Designing a minibinder for 2-amino-4-hydroxy-6-hydroxymethyldihydropteridine pyrophosphokinase

Our target is 2-amino-4-hydroxy-6-hydroxymethyldihydropteridine pyrophosphokinase from Bacteroidota.

Here is the target's sequence: MNIVYLLLGGNLGNSKKIFKHAIQMLGITVGPVSHSSSLYESQPWGFKHKNNFINQALKVSTNLSPIQILNACLLVEKQLGRIRVKADNYQARIIDIDILLYNTEIINDKDLIIPHLHLHNRRFALLPLSEIASNQIHPKFDKTIAQLLYSCSDDSNVCKL

And here is the starting binder: MKARFEYKNDEEDPELRLIIALYADLIEDYVESFASQTEDDLEEILNFLEEPVKRFVKIFKLKEVKVIIEDDNGREYEIRKRR

The predicted pose of the binder on its target:
């Protein structure tokens, strides 16, 4: 049994509803979701738009390998995109599902990098992840997620909802 | 290998019926992806399916789900789960 941390990302609109479906679909494909963070809202750099980003971190127990998890995440993204098309909503409300951490392993493959390459530089990922996994070790930096959040140079405004 | 779902669905809301069908499609695609990775090992595929199908039945409160797996020779194998 392995632990994977995932990050859901989406734009304004029905992100709450889409994330709820994503959690259910990931529960079916990847494994039991034991913890989910609050939703966090952030703005794109240099833009005052109605289309803010929304993120949520998940802790998932799984028997899948990292590549199997990647494939499952891609399939969930695909299916959720079909919901938007059939609802006749042309807005680009694409959900992204990123793998942040897998146990304490380092994977550096052409198609899969774990820990996520940019985790340590992104407050929109570190804040929600720290809510559910503050003591989790980032194996590349040998620091907890809380320590990475404290030292993160990204000063973007990220608000818990 | 190919997978398809047959299920009895008492849901009358057209939007929820569509969502249930999309989840079934998700699992079908997921099985086919897994089968290609395991070289169509039927026993591994059946073991892989047990928990996803159980969760699908539970989430949507389906009375019965039948999963039909067809190998490359056209033989069909059936898994039946009831709530």
């Amino acid at each position: 049994m392995n632990i994977v941390y995932l990050l859901l990302g989406g734009n304004l609109g029905n992100s709450k509803k889409i994330f709820k479906h994503a959690i259910q679909m990931l529960g079916i494909t990847v494994g039991p979701v034991s913890h989910s963070s609050s939703l966090y809202e952030s703005q794109p750099w240099g833009f005052k738009h109605k289309n803010n980003f929304i993120n949520q971190a998940l802790k998932v127990s799984t028997n899948l390998s990292p590549i199997q998890i990647l494939n499952a995440c891609l399939l969930v993204e695909k299916q959720l995109g079909r919901i938007r098309v059939k609802a006749d909503n042309y807005q680009a409300r694409i959900i992204d599902i990123d793998i942040l951490l897998y146990n304490t392993e380092i994977i550096n493959d052409k198609d899969l990098i774990i820990p996520h390459l940019h985790l340590h530089n992104r407050r929109f990922a570190l804040l929600p992840l720290s809510e559910i996994a503050s003591n989790q070790i980032h194996p590349k930096f040998d620091k907890t997620i809380a320590q990475l959040l404290y030292s993160c140079s990204d000063d973007s405004n990220v608000c818990k909802l | 290998m190919k997978a398809r779902f047959e299920y009895k669905n008492d849901e009358e809301d057209p939007e929820l019926r569509l969502i249930i069908a999309l989840y079934a499609d998700l699992i079908e695609d997921y099985v086919e992806s897994f089968a290609s990775q395991t070289e169509d090992d039927l026993e591994e595929i059946l073991n892989f399916l047990e928990e996803p199908v159980k969760r699908f039945v539970k989430i949507f409160k389906l009375k019965e789900v039948k999963v039909i797996i067809e190998d490359d020779n056209g033989r069909e194998y059936e898994i039946r789960k009831r709530r």

Every structure and outcome we discuss is a computed prediction, and none has been tested by experiment.

We begin with P52W, in the binder's second helix. The model cannot place the starting design reliably on the target, so Pro52 has no known partners. Swapping in P52W is predicted to leave us with a weaker binder. The mutant's placement is just as uncertain, so contacts cannot tell us why, and the starting design remains the incumbent.

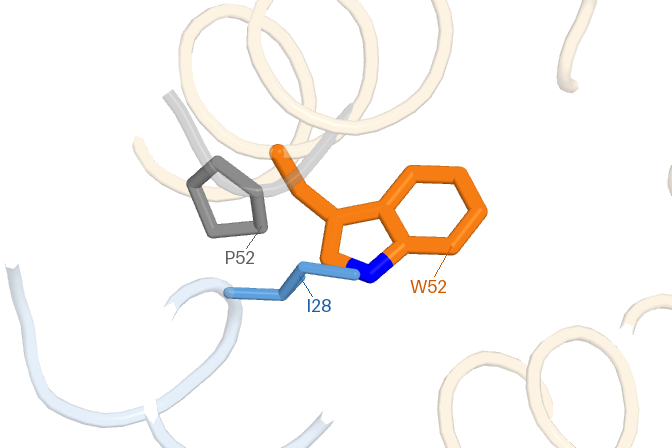
P52W near the target's Ile28, with the old side chain in gray, the new one in orange and target residues in blue. Only one of the repeated predictions is pictured each time, with dashes for its possible hydrogen bonds; some don't hold up in repeat predictions, and the text doesn't count them.

Next come E15D and L22F, in the binder's first helix, where neither old residue has contacts we can trust. For this pair, the model expects binding to fall. The shorter acid and the added ring bring no settled position, and we cannot tell which swap is responsible. Both are dropped.

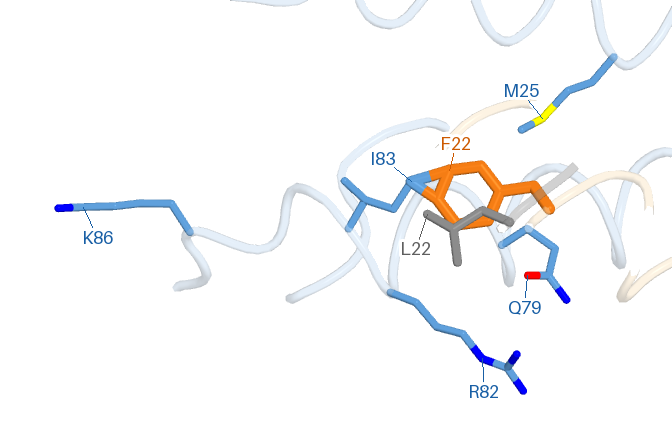
L22F with the target's Met25, Gln79, Arg82, Ile83 and Lys86.

L18A trims the binder's Leu18, another first-helix residue without known partners, to a methyl group. It makes predicted binding weaker. The mutant still has no dependable placement to explain this, and we keep leucine.

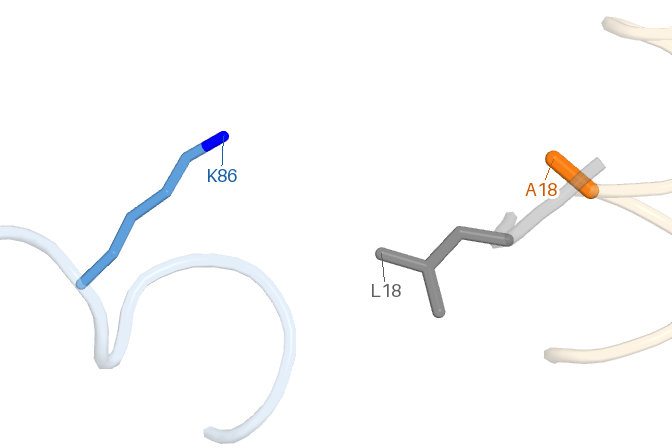
L18A beside the target's Lys86.

L18W replaces that same leucine with a large aromatic side chain. Swapping it in should, by the model's estimate, leave a weaker binder. Placement remains uncertain, so we learn only that leucine is preferred here to both a smaller and a larger residue.

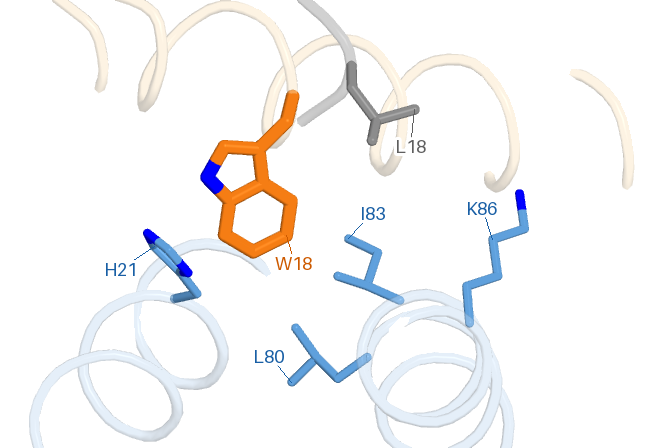
L18W with the target's His21, Leu80, Ile83 and Lys86.

Y30V puts a small, branched side chain in place of the binder's Tyr30, also in the first helix and also without reliable contacts. For Y30V, the model expects binding to rise sharply. The binder now settles into a definite position, with its Val30 against the target's Thr29 and Leu75. Tyrosine was probably too bulky to let the helix lie down here, whereas valine offers a compact nonpolar surface. This mutant becomes the incumbent.

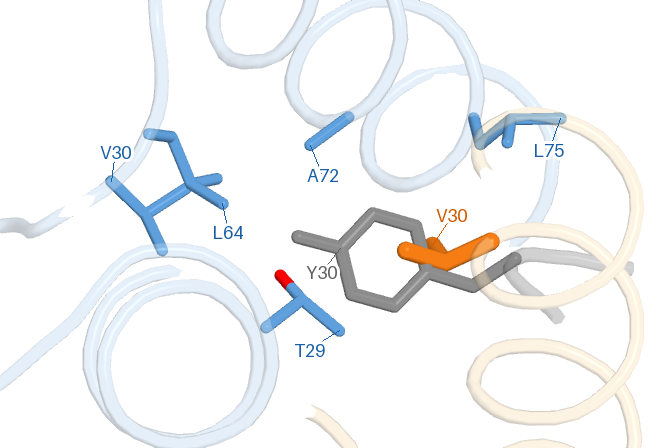
Y30V with the target's Thr29, Val30, Leu64, Ala72 and Leu75.

Now we try E15Y with L22P. The binder's Glu15 has no lasting target contact, while its Leu22 rests against the target's Arg82 and Ile83 and makes a backbone hydrogen bond to Gln79. Together the swaps make predicted binding much weaker. Tyr15 finds no steady partner, and Pro22 only touches Gln79, without the bond. The binder's Ile19 and Tyr23 leave the target's His21, and Phe56 replaces Arg55 against the target's Ile28. Proline may distort the helix, though we cannot separate its effect from the tyrosine's. Neither is kept.

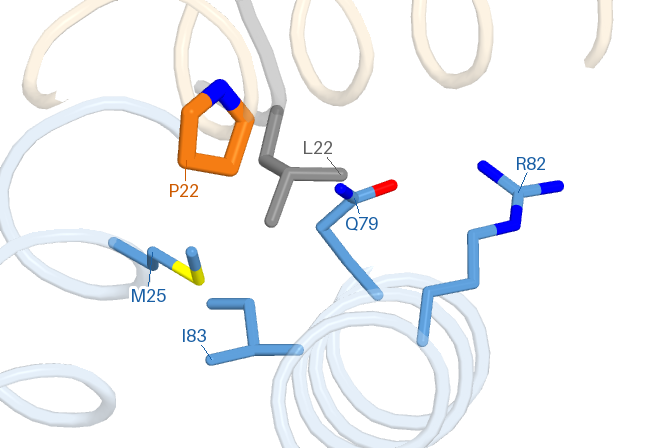
L22P with the target's Met25, Gln79, Arg82 and Ile83.

L22Q changes only Leu22, the binder's link to the target's Gln79, Arg82 and Ile83. Swapping in glutamine leaves a weaker binder in the prediction. Gln22 still touches Gln79 and keeps the backbone bond, but loses Arg82 and Ile83, and the binder's Tyr23 slips off the target's His21. A polar amide probably suits isoleucine and the carbon stem of arginine poorly. Leucine stays.

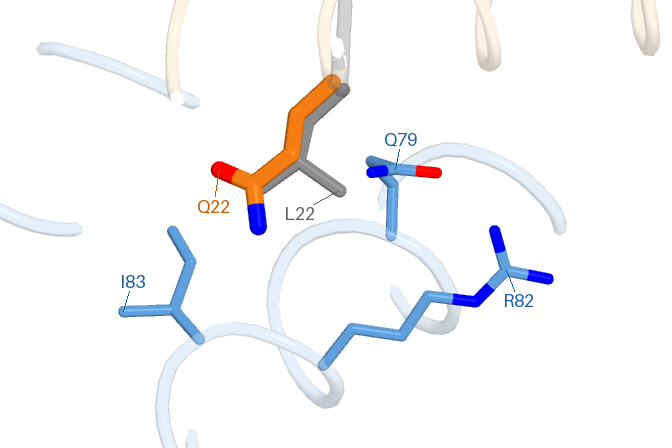
L22Q with the target's Gln79, Arg82 and Ile83.

The next mutant combines D25F and R55H. The binder's Asp25 grazes the target's Gln79 and Arg82, and its Arg55, in the second helix, lies against the target's Gly27 and Ile28. For these swaps, the model expects binding to fall steeply. It can no longer place the binder reliably. Losing an acid near Arg82 or losing arginine's reach could each matter, but this mutant cannot distinguish them. We discard both.

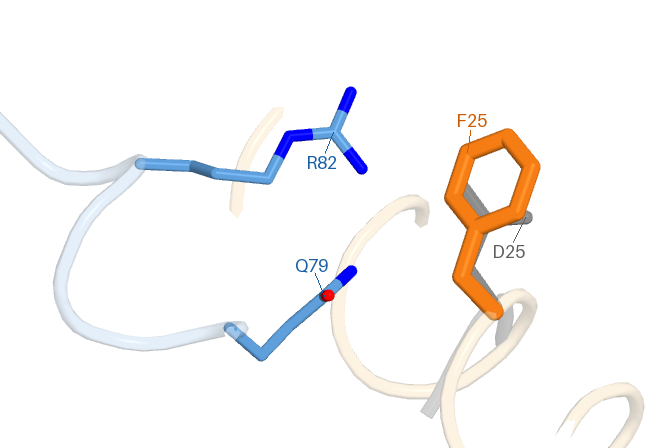
D25F, laid onto the earlier design's pose, with the target's Gln79 and Arg82.

R55W returns to the binder's Arg55 and its contacts with the target's Gly27 and Ile28. It makes modelled binding weaker. Trp55 keeps Ile28 and trades Gly27 for Gln24, but the first helix suffers: Leu22 loses its bond to the target's Gln79, Tyr23 loses His21, and Val30 loses Leu75. A rigid ring may shift the binder where flexible arginine can adapt. The incumbent stands.

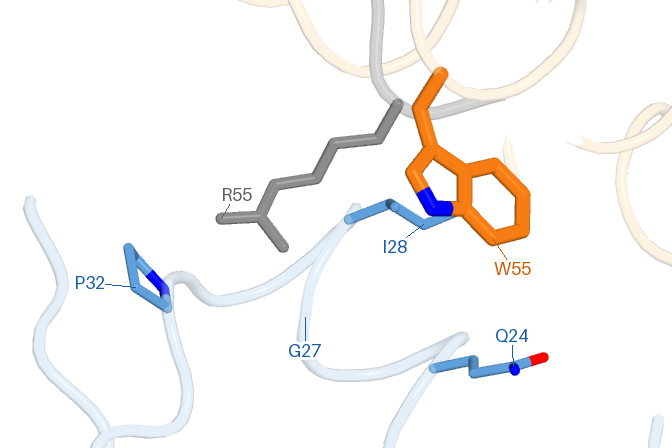
R55W with the target's Gln24, Gly27, Ile28 and Pro32.

F34I and I59V shrink one residue in each binder helix. Phe34 sits against the target's Leu64 and Gln68, and Ile59 against its Ile28. Swapping in both is predicted to give a stronger binder. Ile34 only brushes its old partners, and Val59 now meets the target's Gln24. Meanwhile the binder's Val30 gains the target's Ala72, and its Gln37 settles against Ile67 and Gln68. Less bulk may let the helices seat better, though we cannot credit either swap alone. Both join Y30V in the new incumbent.

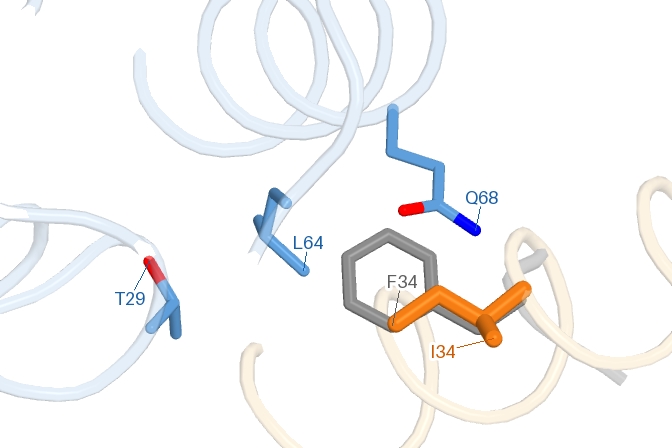
F34I with the target's Thr29, Leu64 and Gln68.

E44R reverses the charge of the binder's Glu44, a second-helix residue with no persistent target contact. For E44R, the model expects binding to fall. Arg44 has no steady partner either. The binder's Arg55 picks up the target's Gly31, while its Gln37 loses Ile67. The effect seems indirect, and the contacts do not really explain it. We keep glutamate.

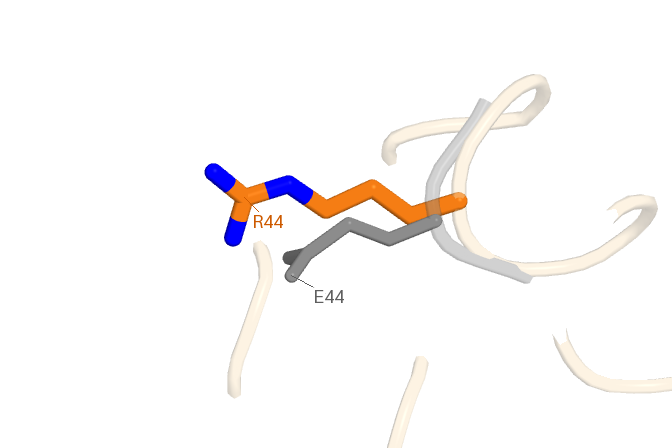
E44R, with no target residue close enough to be drawn.

Q37F concerns the binder's Gln37, in the first helix, which lies against the target's Ile67 and Gln68 and hydrogen bonds to the latter. The swap makes predicted binding far weaker. Phe37 touches both residues and adds Asn71, but its ring cannot make the hydrogen bond. Polar pairing seems to matter more here than extra surface, and glutamine stays.

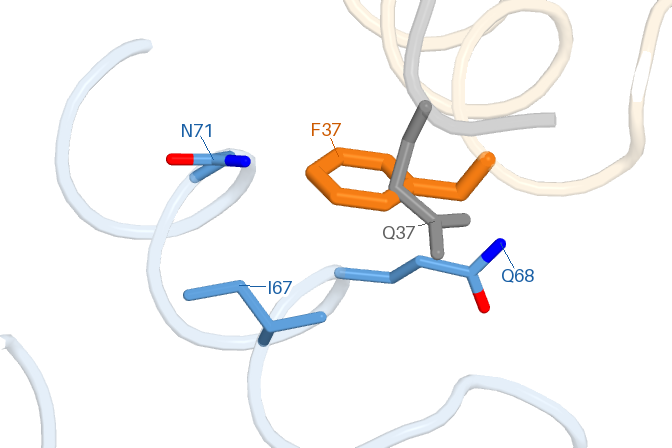
Q37F with the target's Ile67, Gln68 and Asn71.

F48L alters the binder's Phe48, which reaches from the second helix to Leu64 in a target loop. Swapping in leucine is expected to leave a much weaker binder. Leu48 still meets Leu64, but the binder's Gln37 loses both its contact with the target's Ile67 and its bond to Gln68. Perhaps the larger ring holds this end of the interface in register. We retain it.

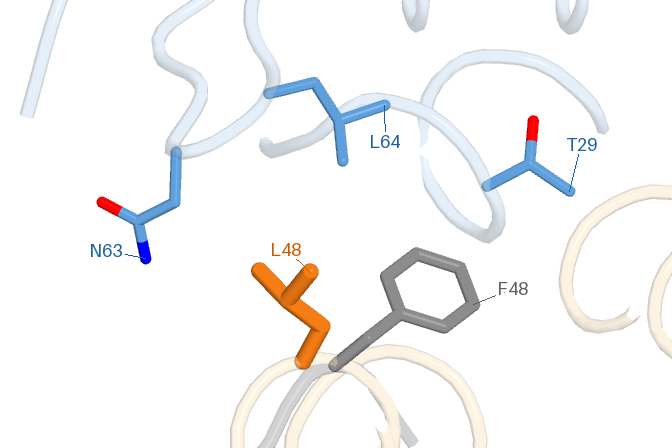
F48L with the target's Thr29, Asn63 and Leu64.

Then we have Q37D with V59S. The binder's Gln37 engages the target's Ile67 and Gln68, and its Val59 rests on Gln24. For this mutant, the model expects binding to drop heavily. Asp37 still hydrogen bonds to Gln68 but no longer nestles against it or Ile67, while Ser59 merely skims the target's Gln24 and Ile28. Both swaps remove nonpolar surface, so either may contribute, and keeping the bond is not enough to save the pair. Both are dropped.

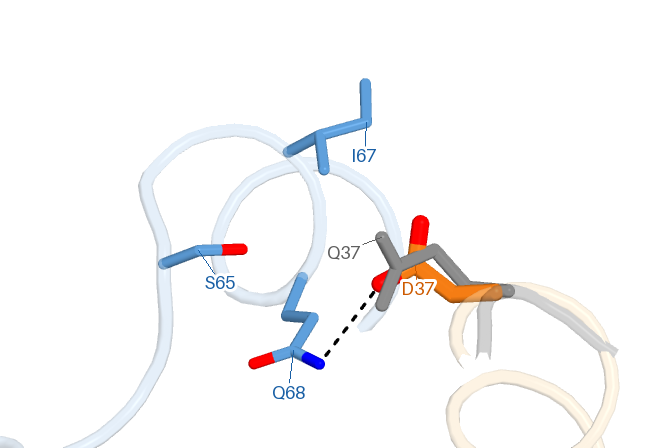
Q37D with the target's Ser65, Ile67 and Gln68.

We now take L22F alone. The incumbent's Leu22 has its backbone bond to the target's Gln79 and leans on Arg82 and Ile83. The swap makes predicted binding essentially no different. Phe22 keeps the bond and Ile83, gives up Arg82, and lies against Met25 and Gln79. Either hydrophobic side chain appears to serve, and with no clear gain we keep leucine.

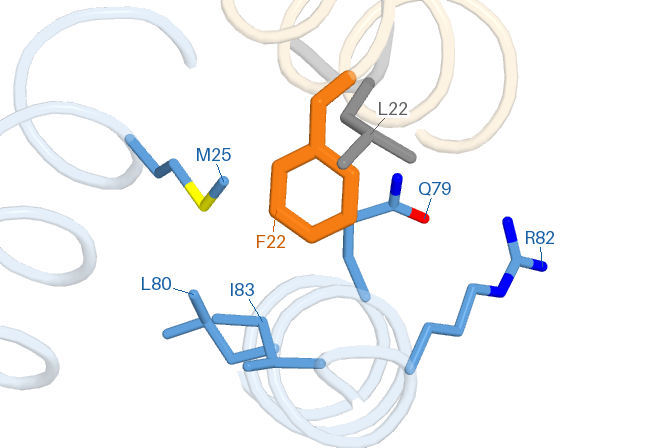
L22F with the target's Met25, Gln79, Leu80, Arg82 and Ile83.

Here L22F is paired with R80T. Leu22 starts with those same partners, and the binder's Arg80, in its third strand, has no regular target contact. Swapping in both should leave an about equally good binder, according to the model. Phe22 keeps the backbone bond and touches the target's Met25, Gln79, Arg82 and Ile83, and the binder's Phe56 gains Ile28. Thr80 finds no partner, which may be why it changes so little. The incumbent remains.

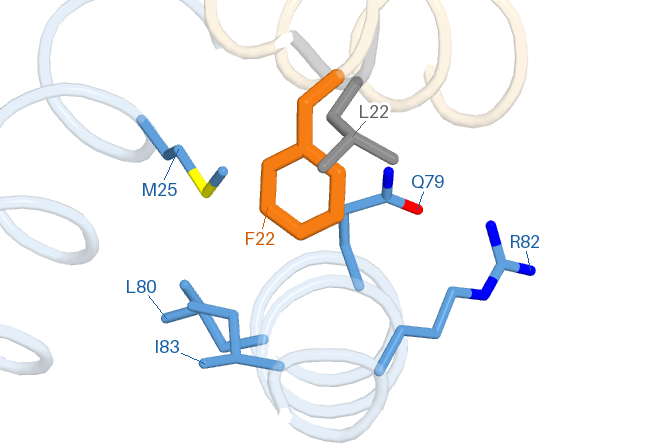
L22F, in the mutant also carrying R80T, with the target's Met25, Gln79, Leu80, Arg82 and Ile83.

I27V removes one carbon from the binder's Ile27, a first-helix residue pressed against the target's Ile28. For I27V, the model expects binding to fall a long way. Val27 only just reaches the target's Ile28 and Thr29. A new salt bridge between the binder's Asp25 and the target's Arg82 does not make up the loss. This nonpolar contact probably needs isoleucine's full length, and we keep it.

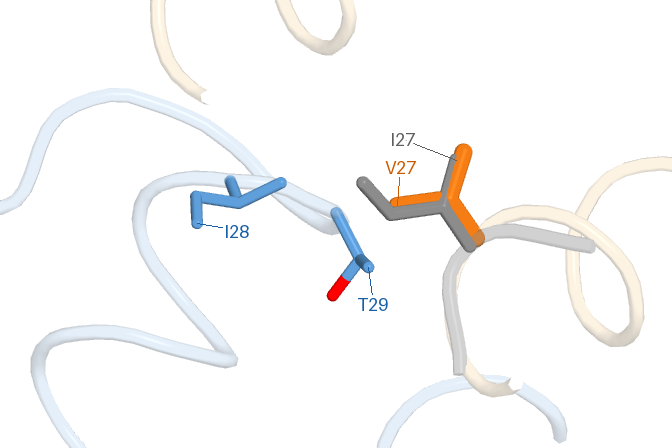
I27V with the target's Ile28 and Thr29.

I19L comes together with E44R. The binder's Ile19, in the first helix, touches the target's His21, while its Glu44 has no steady partner. The pair makes predicted binding much weaker. Leu19 keeps His21 and adds the target's Ile83, Arg44 stays unengaged, and the binder's Arg55 gains the target's Gly27. But the binder's Gln37 loses Ile67 and Gln68 entirely. E44R alone already disturbed Gln37, so it plausibly contributes, and leucine may add to the shift. Neither is kept.

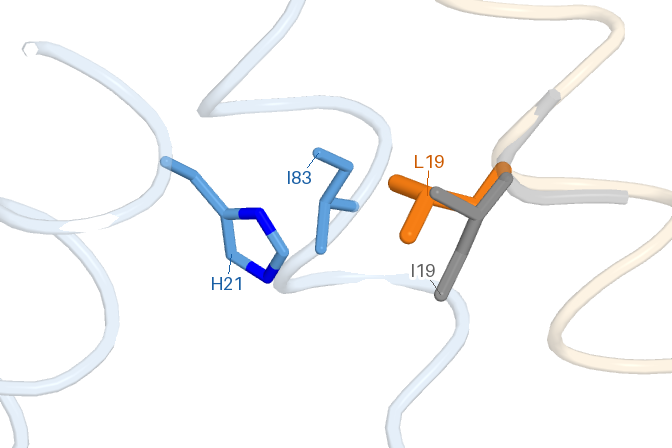
I19L with the target's His21 and Ile83.

Our best design therefore carries Y30V, F34I and I59V. It is predicted to bind far better than the start, and the model is confident of its interface.

Here is its sequence: MKARFEYKNDEEDPELRLIIALYADLIEDVVESIASQTEDDLEEILNFLEEPVKRFVKVFKLKEVKVIIEDDNGREYEIRKRR

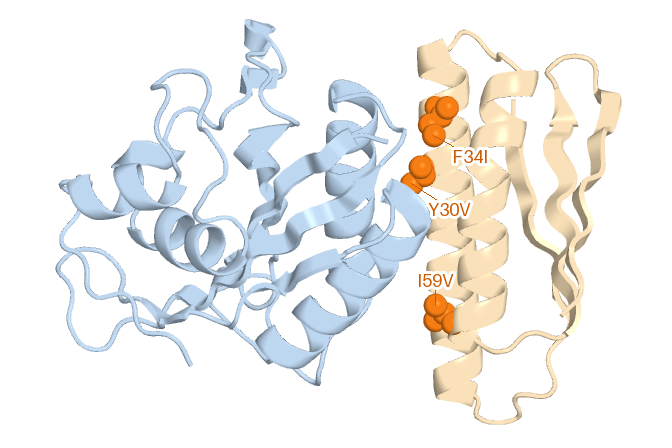
The final complex, with the target in pale blue, the binder in pale orange and the side chains that differ from the start as orange spheres.

So what does this target want? The predictions favor a binder helix with closely fitted, mostly nonpolar side chains. At binder position 30 they favor compact valine, against the target's Thr29, Ala72 and Leu75. At 27 they favor isoleucine, long enough to reach Ile28, and at 22 leucine or phenylalanine, beside Gln79 and Ile83. At 37 they favor glutamine, which both bonds to the target's Gln68 and lies against Ile67.

The binder's Tyr23 hydrogen bonds to the target's His21 and Gln24 and touches Met25 and Ile28. Its Leu26 spans the target's Met25, Thr29, Leu75, Val76 and Gln79, and its Asp29 rests on Leu75. None of these was swapped, so their support comes from the modelled structure alone. The binder's Ile19 meets the target's His21 at the edge.

In the second helix, the predictions favor aromatic Phe48 against the target's Leu64 and flexible Arg55 against Ile28 and Pro32, with the binder's Pro52 also on Ile28. Val59, against the target's Gln24, is favored in combination with Ile34.

They argue against bulky rings at binder positions 30, 37 and 55, smaller side chains at 27 and 48, glutamine and probably proline at 22, and arginine at 44. Above all, they favor keeping the whole binder seated, since a swap that gains a contact locally can cost others across the interface.